A helical minibinder against a RelE/StbE family toxin

A tyrosine one residue from the C-terminus marks the edge of a site rich in arginine and lysine on the target, a bacterial type II toxin-antitoxin mRNA interferase of the RelE/StbE family. The structures and binding effects described here are a prediction model's estimates, not measurements.

Target: MERYSLEFTKSVRKDLKKIGKRDASRILKAIDRLEANPCPASCKKLTDRELYRIRVGNYRVVYEIFDRRLVIMIVKVGDRRDVYR

Starting binder, 83 residues: NMNKEKYKRDLKSLKRKIFYLLKELKKVRNKKEGRKLMKRLKRARRELERLAKKVRKYPDLMDGIYFLYFVVSDIEDEIKAMQ

Computed backbone of the complex, before any changes:
């Protein structure tokens, strides 16, 4: 199996800073697992592009896969509960 | 800059449409209403994809696009769970 490298946008770094350390650690562990398995059972394709989402508790991690570069770009981390407020 | 301001307004309008669908989801009582809501959601998703192509070079607007993609995805999941 090919392994992907992880990249984080500046926006995601800001998103993670707003999240408590415990939740951020859980999110980062789930993201780390994408290196070996970019489409785990819990993932969902969001568009015709290679844009996907995984769930980590109440959080959603949105990422793009660049197969030719073997890169996974983390583009958004959001709390589902903020949608309902 | 004029184009960016137009795109900001388009994004706000689309956000309102998608959040309205989220409110309507809470009122769905049967499978027929769910299917009607799904059709409206798919139209909003296509609109979101078209806007995404236009705003790709504006990272602050793309952040809003990615947010709406996950909101649309959550609405879709809830409708499918009702089916």
């Amino acid at each position: 199996m090919e392994r992907y490298s992880l990249e984080f946008t500046k926006s995601v770094r800001k998103d993670l800073k707003k999240i408590g350390k415990r939740d951020a650690s859980r999110i980062l562990k789930a993201i780390d697992r994408l290196e070996a398995n970019p489409c785990p059972a819990s993932c969902k394709k969001l568009t015709d592009r290679e844009l996907y989402r995984i769930r980590v508790g109440n959080y959603r991690v949105v990422y793009e896969i660049f197969d030719r570069r073997l890169v996974i770009m983390i583009v958004k981390v959001g709390d589902r509960r903020d949608v309902y407020r | 800059n004029m184009n960016k301001e137009k795109y900001k307004r388009d994004l706000k309008s689309l956000k309102r449409k998608i959040f309205y669908l989220l409110k309507e989801l809470k009122k769905v009582r049967n499978k027929k209403e769910g299917r009607k809501l799904m059709k409206r959601l798919k139209r909003a998703r296509r609109e979101l994809e078209r806007l995404a192509k236009k705003v790709r070079k504006y990272p602050d607007l793309m952040d809003g696009i990615y947010f709406l993609y996950f909101v649309v995805s959550d609405i879709e999941d809830e409708i499918k769970a009702m089916q």

The binder's third helix lays Y66, F67, Y69 and F70 against the target, while its D74, E76, D77 and E78 pair with the target's K44, R53, R55, R60 and R80. Its first helix reaches the target's V83 and Y84. Each mutant is made from the best binder so far, the working design, and compared with it.

In D63W/S73D, the outgoing aspartate bonds to the target's S11 and K76, and the serine to its K44. The mutant ranks far worse. It has no reliable modelled pose, so neither edit can be singled out.

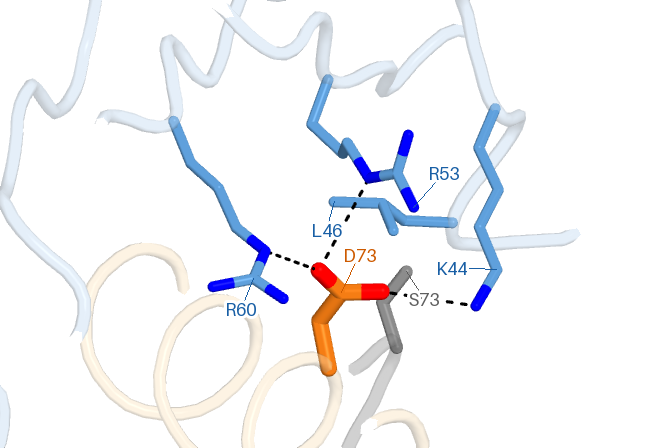
S73D near the target's K44, L46, R53 and R60, with the old side chain gray, the new one orange and target residues blue. Only one of the repeated predictions is pictured each time, with dashes for its possible hydrogen bonds; the text follows the consensus of the predictions, so the two can differ.

D63N/Y69F changes the same aspartate and a tyrosine resting on the target's T47 and L51. It is expected to reduce affinity. F69 keeps that packing, but N63 only brushes the target's S11 and cannot form the salt bridge, a possible cause.

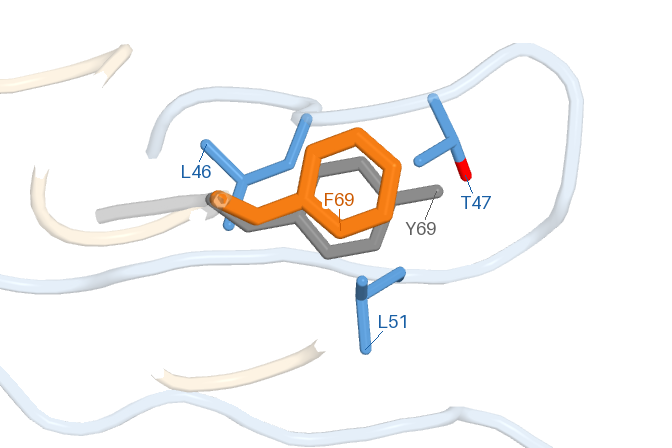
Y69F with the target's L46, T47 and L51.

R56K/E76W replaces a loop arginine lying against the target's R49 and a glutamate paired with its K44. This mutant ranks worse. K56 finds no lasting partner, and W76 trades charge pairing for packing on the lysine; either loss could matter.

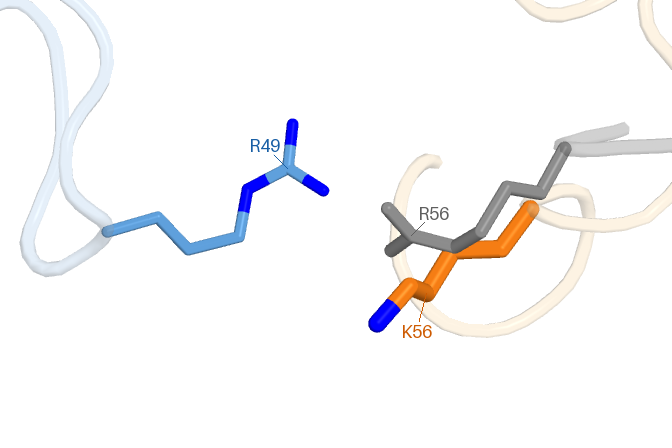
R56K beside the target's R49.

R45K/S73A alters a second-helix arginine that grazes the target's L46 and the serine bonded to its K44. The pair ranks far better and becomes the working design. K45 hydrogen-bonds to the backbone of the target's L46, while A73 makes only light contact. The binder's Y66 and D74 gain hydrogen bonds to the target's E64 and Y84, though its D63 loses its partners. The benefit may come from this broader resettling.

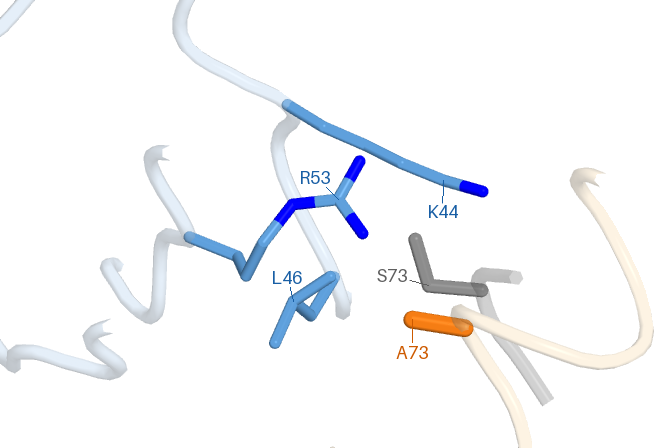
S73A with the target's K44, L46 and R53.

K45I/Y69T removes that backbone-bonded lysine and the ring on the target's T47 and L51. A large reduction in affinity is expected. I45 cannot donate the side-chain hydrogen bond, and T69 reaches only the target's L46, probably being too short to cover the ring's patch.

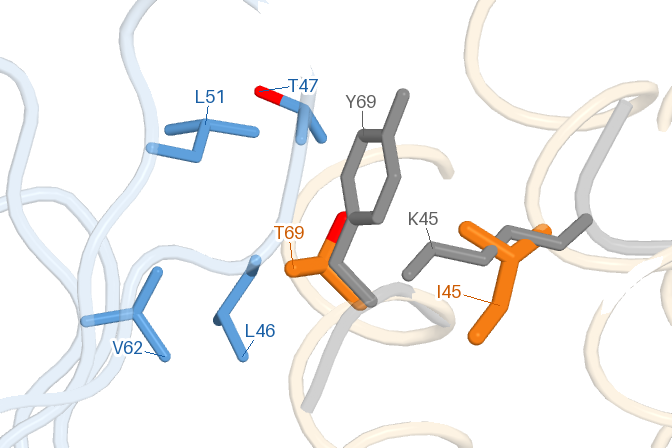
Y69T and K45I with the target's L46, T47, L51 and V62.

In K26R/K42A/F70M, K26 starts out skimming the target's Y84, K42 has no steady contact, and F70 spans the target's R60, V62, K76, G78 and V83. The mutant ranks better, and all three edits are kept. R26 bonds to the backbone of the target's Y84, A42 stays clear, and M70 covers just the target's R60, V62 and G78. The binder's D63 regains its partners. Arginine's reach or a slimmer side chain at 70 may help.

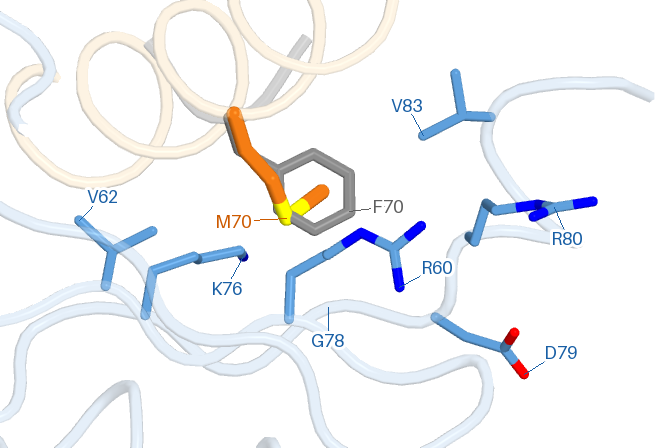
F70M among the target's R60, V62, K76, G78, R80 and V83.

R26E/K45D puts acids in place of the residues bonded to the backbone of the target's Y84 and L46. It ranks worse. Both bonds vanish, as is reasonable for carboxylates, which cannot donate to a backbone carbonyl. The target's many basic residues apparently do not make acids welcome everywhere.

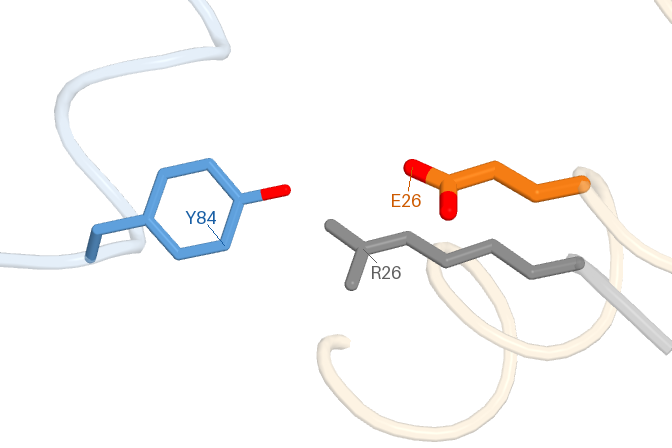
R26E beside the target's Y84.

Y66M/E78V changes a tyrosine seated on the target's L51, V75 and K76 and a glutamate now bonded to its Y84. The result ranks far worse. M66 touches the same residues, but V78 touches nothing steadily, and the first helix loosens its hold on the target's Y84. Losing the broad ring, the acid or both may be responsible.

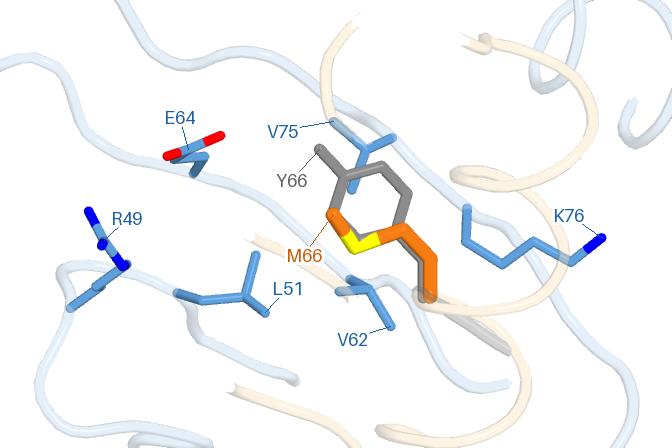
Y66M with the target's L51, V62, E64, V75 and K76.

F19W/F67Y enlarges two rings, the first just reaching the target's V83 and the second lying on its K76 and V83. The ranking is about unchanged, and the edits are dropped. W19 meets the target's Y84 and Y67 bonds to the backbone of its V83, but the binder's R26 and E78 lose hydrogen bonds, perhaps cancelling the gain.

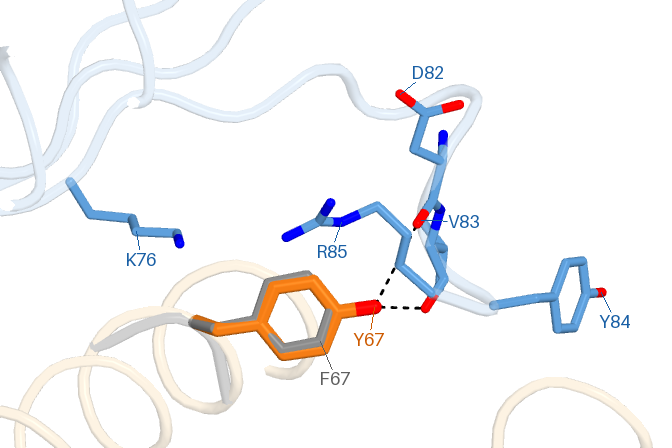
F67Y with the target's K76, D82, V83 and Y84.

L22F/M70I edits a leucine against the target's V83 and Y84 and the methionine over its R60, V62 and G78. It is expected to enhance affinity and becomes the working design. F22 keeps the leucine's partners, I70 rests on the target's R60 and V62, and the binder's F19 and F67 add packing. Several hydrogen bonds disappear, including that of the binder's K45, so a snugger nonpolar fit is the likelier explanation.

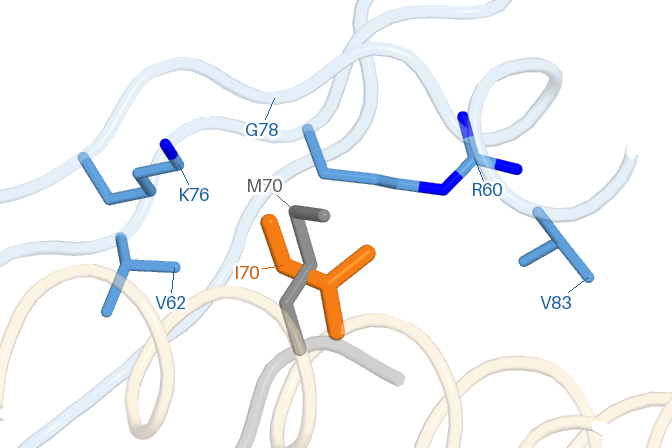
M70I with the target's R60, V62, K76, G78 and V83.

R26K/Y66M/E78L replaces an arginine bonded to the target's Y84, the tyrosine on its L51, V75 and K76, and a glutamate now paired with its R80. The mutant ranks worse. M66 again keeps its neighbours, but K26 loses the hydrogen bond and L78 the salt bridge. With positions 66 and 78 again changed together, their effects remain entangled.

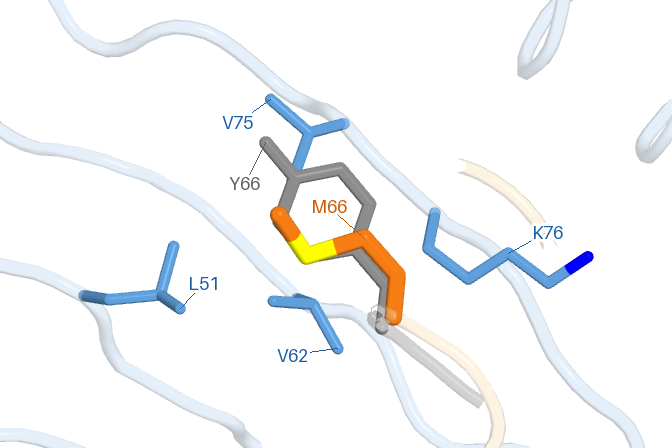
Y66M against the target's L51, V62, V75 and K76.

F22Y/E49K changes the ring on the target's V83 and Y84 and a glutamate in faint contact with its L46 and T47. No clear change in affinity is expected, and the working design stands. K49 merely grazes the target's D48. Y22 hydrogen-bonds to the target's R80, but the binder's D74 and E78 lose their salt bridges to it, possibly an even exchange.

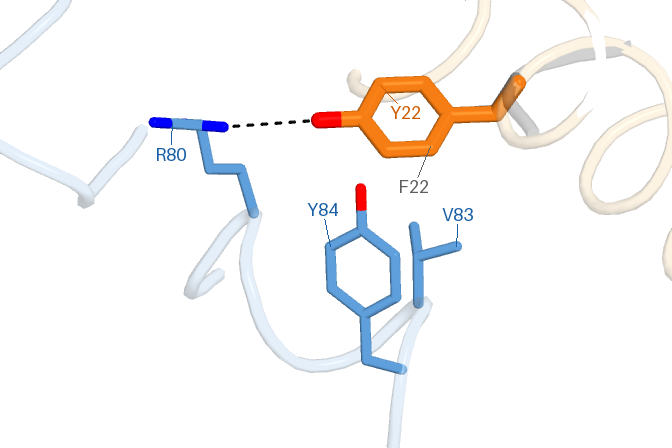
F22Y with the target's R80, V83 and Y84.

Y66L/I70L puts leucine in place of the tyrosine on the target's L51, V75 and K76 and the isoleucine on its R60 and V62. It ranks far worse. L70 keeps its partners and adds the target's R53, whereas L66 no longer reaches the target's L51. Every mutant lacking Y66 has fallen back, suggesting that the ring's breadth matters, though it is never changed alone.

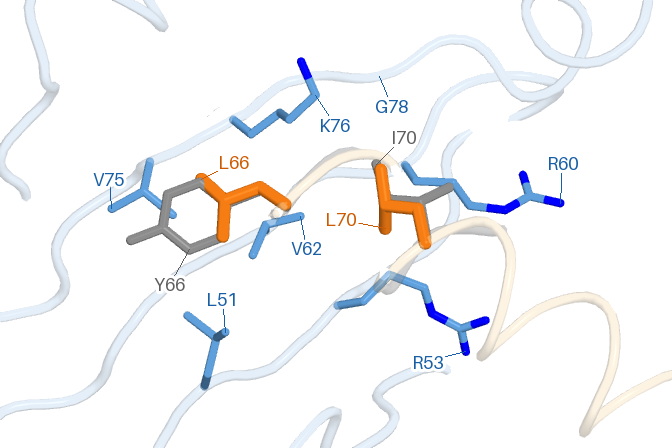
I70L and Y66L with the target's L51, R53, R60, V62, V75 and K76.

E5K/F19R alters a glutamate away from the interface and a phenylalanine on the target's V83. The mutant ranks about level and is set aside. K5 makes no contact, while R19 packs on the target's V83 and Y84 and bonds to the valine's backbone. Position 19 seems to accept quite different large side chains.

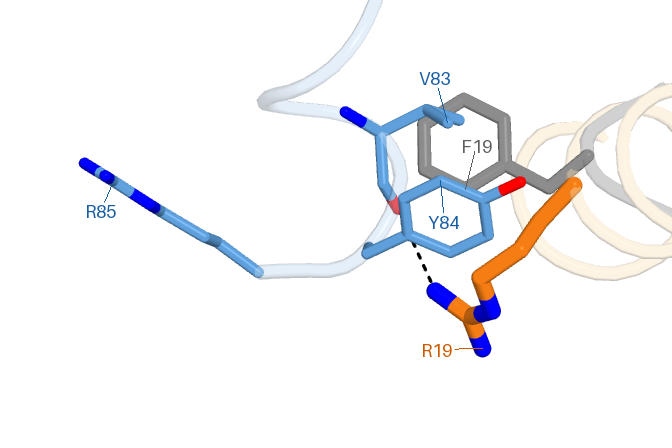
F19R near the target's V83, Y84 and R85.

In F67Y/Y69M/K80R, the old phenylalanine touches the target's K76, D82 and V83, the tyrosine its L46, T47 and L51, and the lysine lies near its K44. Affinity is expected to stay much the same, so nothing is adopted. Y67 bonds to the backbone of the target's D79 and V83, and the binder's R80 remains near a like charge. M69 still covers the target's T47 and L51, so length may matter more than aromaticity there.

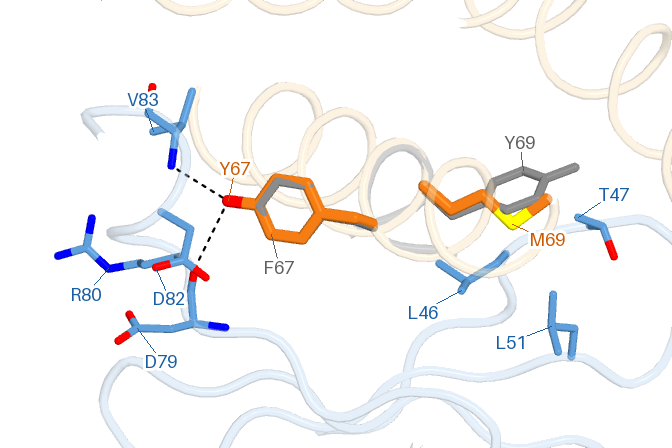
F67Y and Y69M with the target's T47, L51, D79, D82 and V83.

K23R/A73S changes a lysine grazing the target's V83 and the alanine against its K44. It ranks about the same and is not kept. R23 has no steady partner, and S73 recovers its hydrogen bonds to the target's K44. Since serine returns without evident cost, alanine alone is unlikely to explain the earlier gain from R45K/S73A.

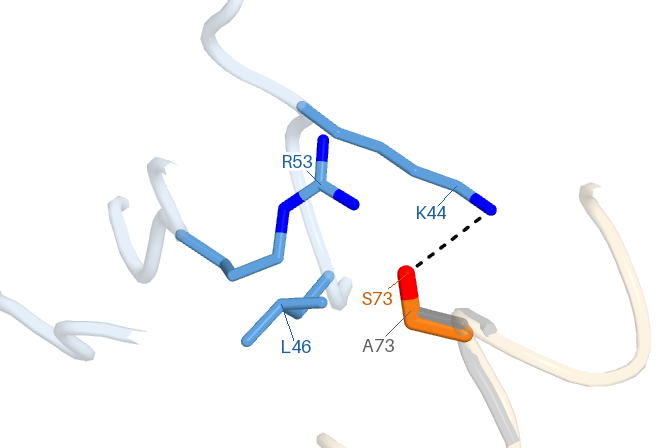
A73S with the target's K44, L46 and R53.

R56K/I70F edits the arginine against the target's R49 and the isoleucine on its R60 and V62. This pair is expected to reduce affinity. K56 loses the packing but stays near the like charge. F70 spreads onto the target's R53, G78 and R80, while the binder's F67 leaves the target's V83.

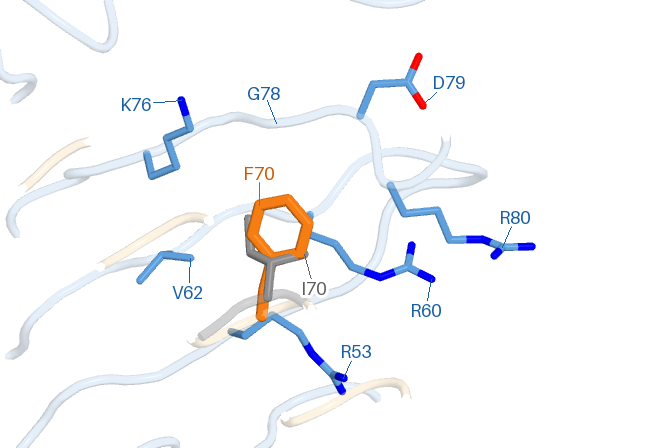
I70F among the target's R53, R60, V62, G78 and R80.

R26H/I70F replaces the same isoleucine along with the arginine bonded to the target's Y84. It ranks worse. H26 preserves the bond, F70 spreads as before, and the binder's F67 again leaves the target's V83. The repetition suggests that a bulky ring at 70 disturbs neighbouring packing despite touching more of the target.

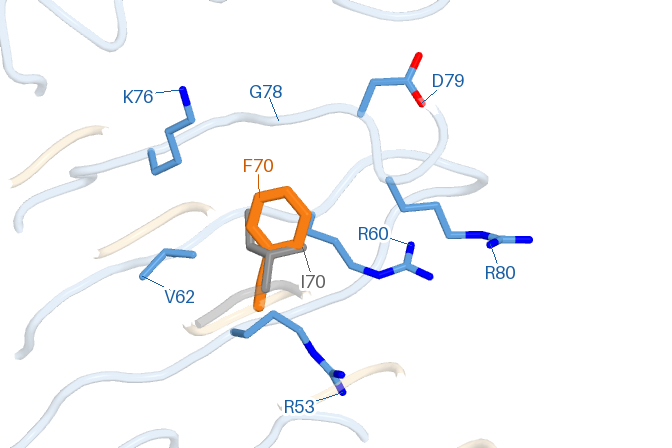
I70F with the target's R53, R60, V62, G78 and R80.

The best design overall carries L22F/K26R/K42A/R45K/F70I/S73A. It ranks far better than the start, with a confidently predicted interface.

Final binder: NMNKEKYKRDLKSLKRKIFYLFKELRKVRNKKEGRKLMKRLARAKRELERLAKKVRKYPDLMDGIYFLYIVVADIEDEIKAMQ

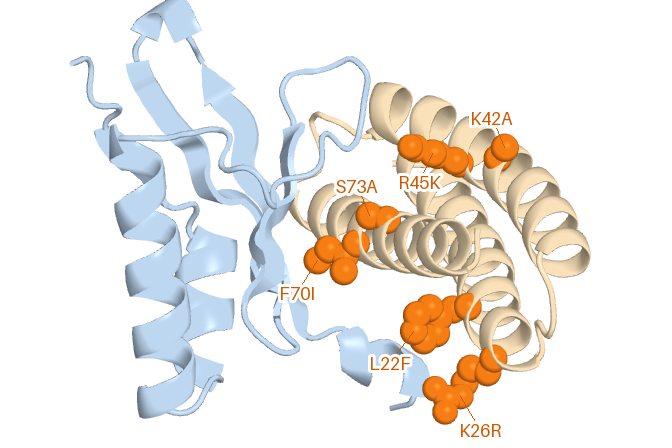
The final complex, with the target pale blue, the binder pale orange and side chains that differ from the start as orange spheres.

The predictions favor a helix with a nonpolar face and an acidic end. On that face they prefer tyrosine at binder position 66 over the target's L51, V75 and K76, and compact isoleucine at 70 on its R60 and V62. Position 67 accepts phenylalanine or tyrosine, 69 tyrosine or methionine, and 73 alanine or serine. The binder's D74, E76, D77 and E78 meet the target's K44, R53, R55, R60 and R80, and its D63 pairs with the target's K76, although D74 and D77 are never varied. An aromatic residue at 22 and arginine at 26 suit the target's V83 and Y84, with lysine favored at 45 and arginine at 56.

Because edits always come in groups, the cautions are inferences too. The predictions disfavor aliphatic replacements at binder position 66, phenylalanine at 70, a short side chain at 69, acids at 26, 45 or 73, and removal of the acids at 63, 76 or 78. Extra hydrogen bonds or a wider footprint do not by themselves bring a better ranking.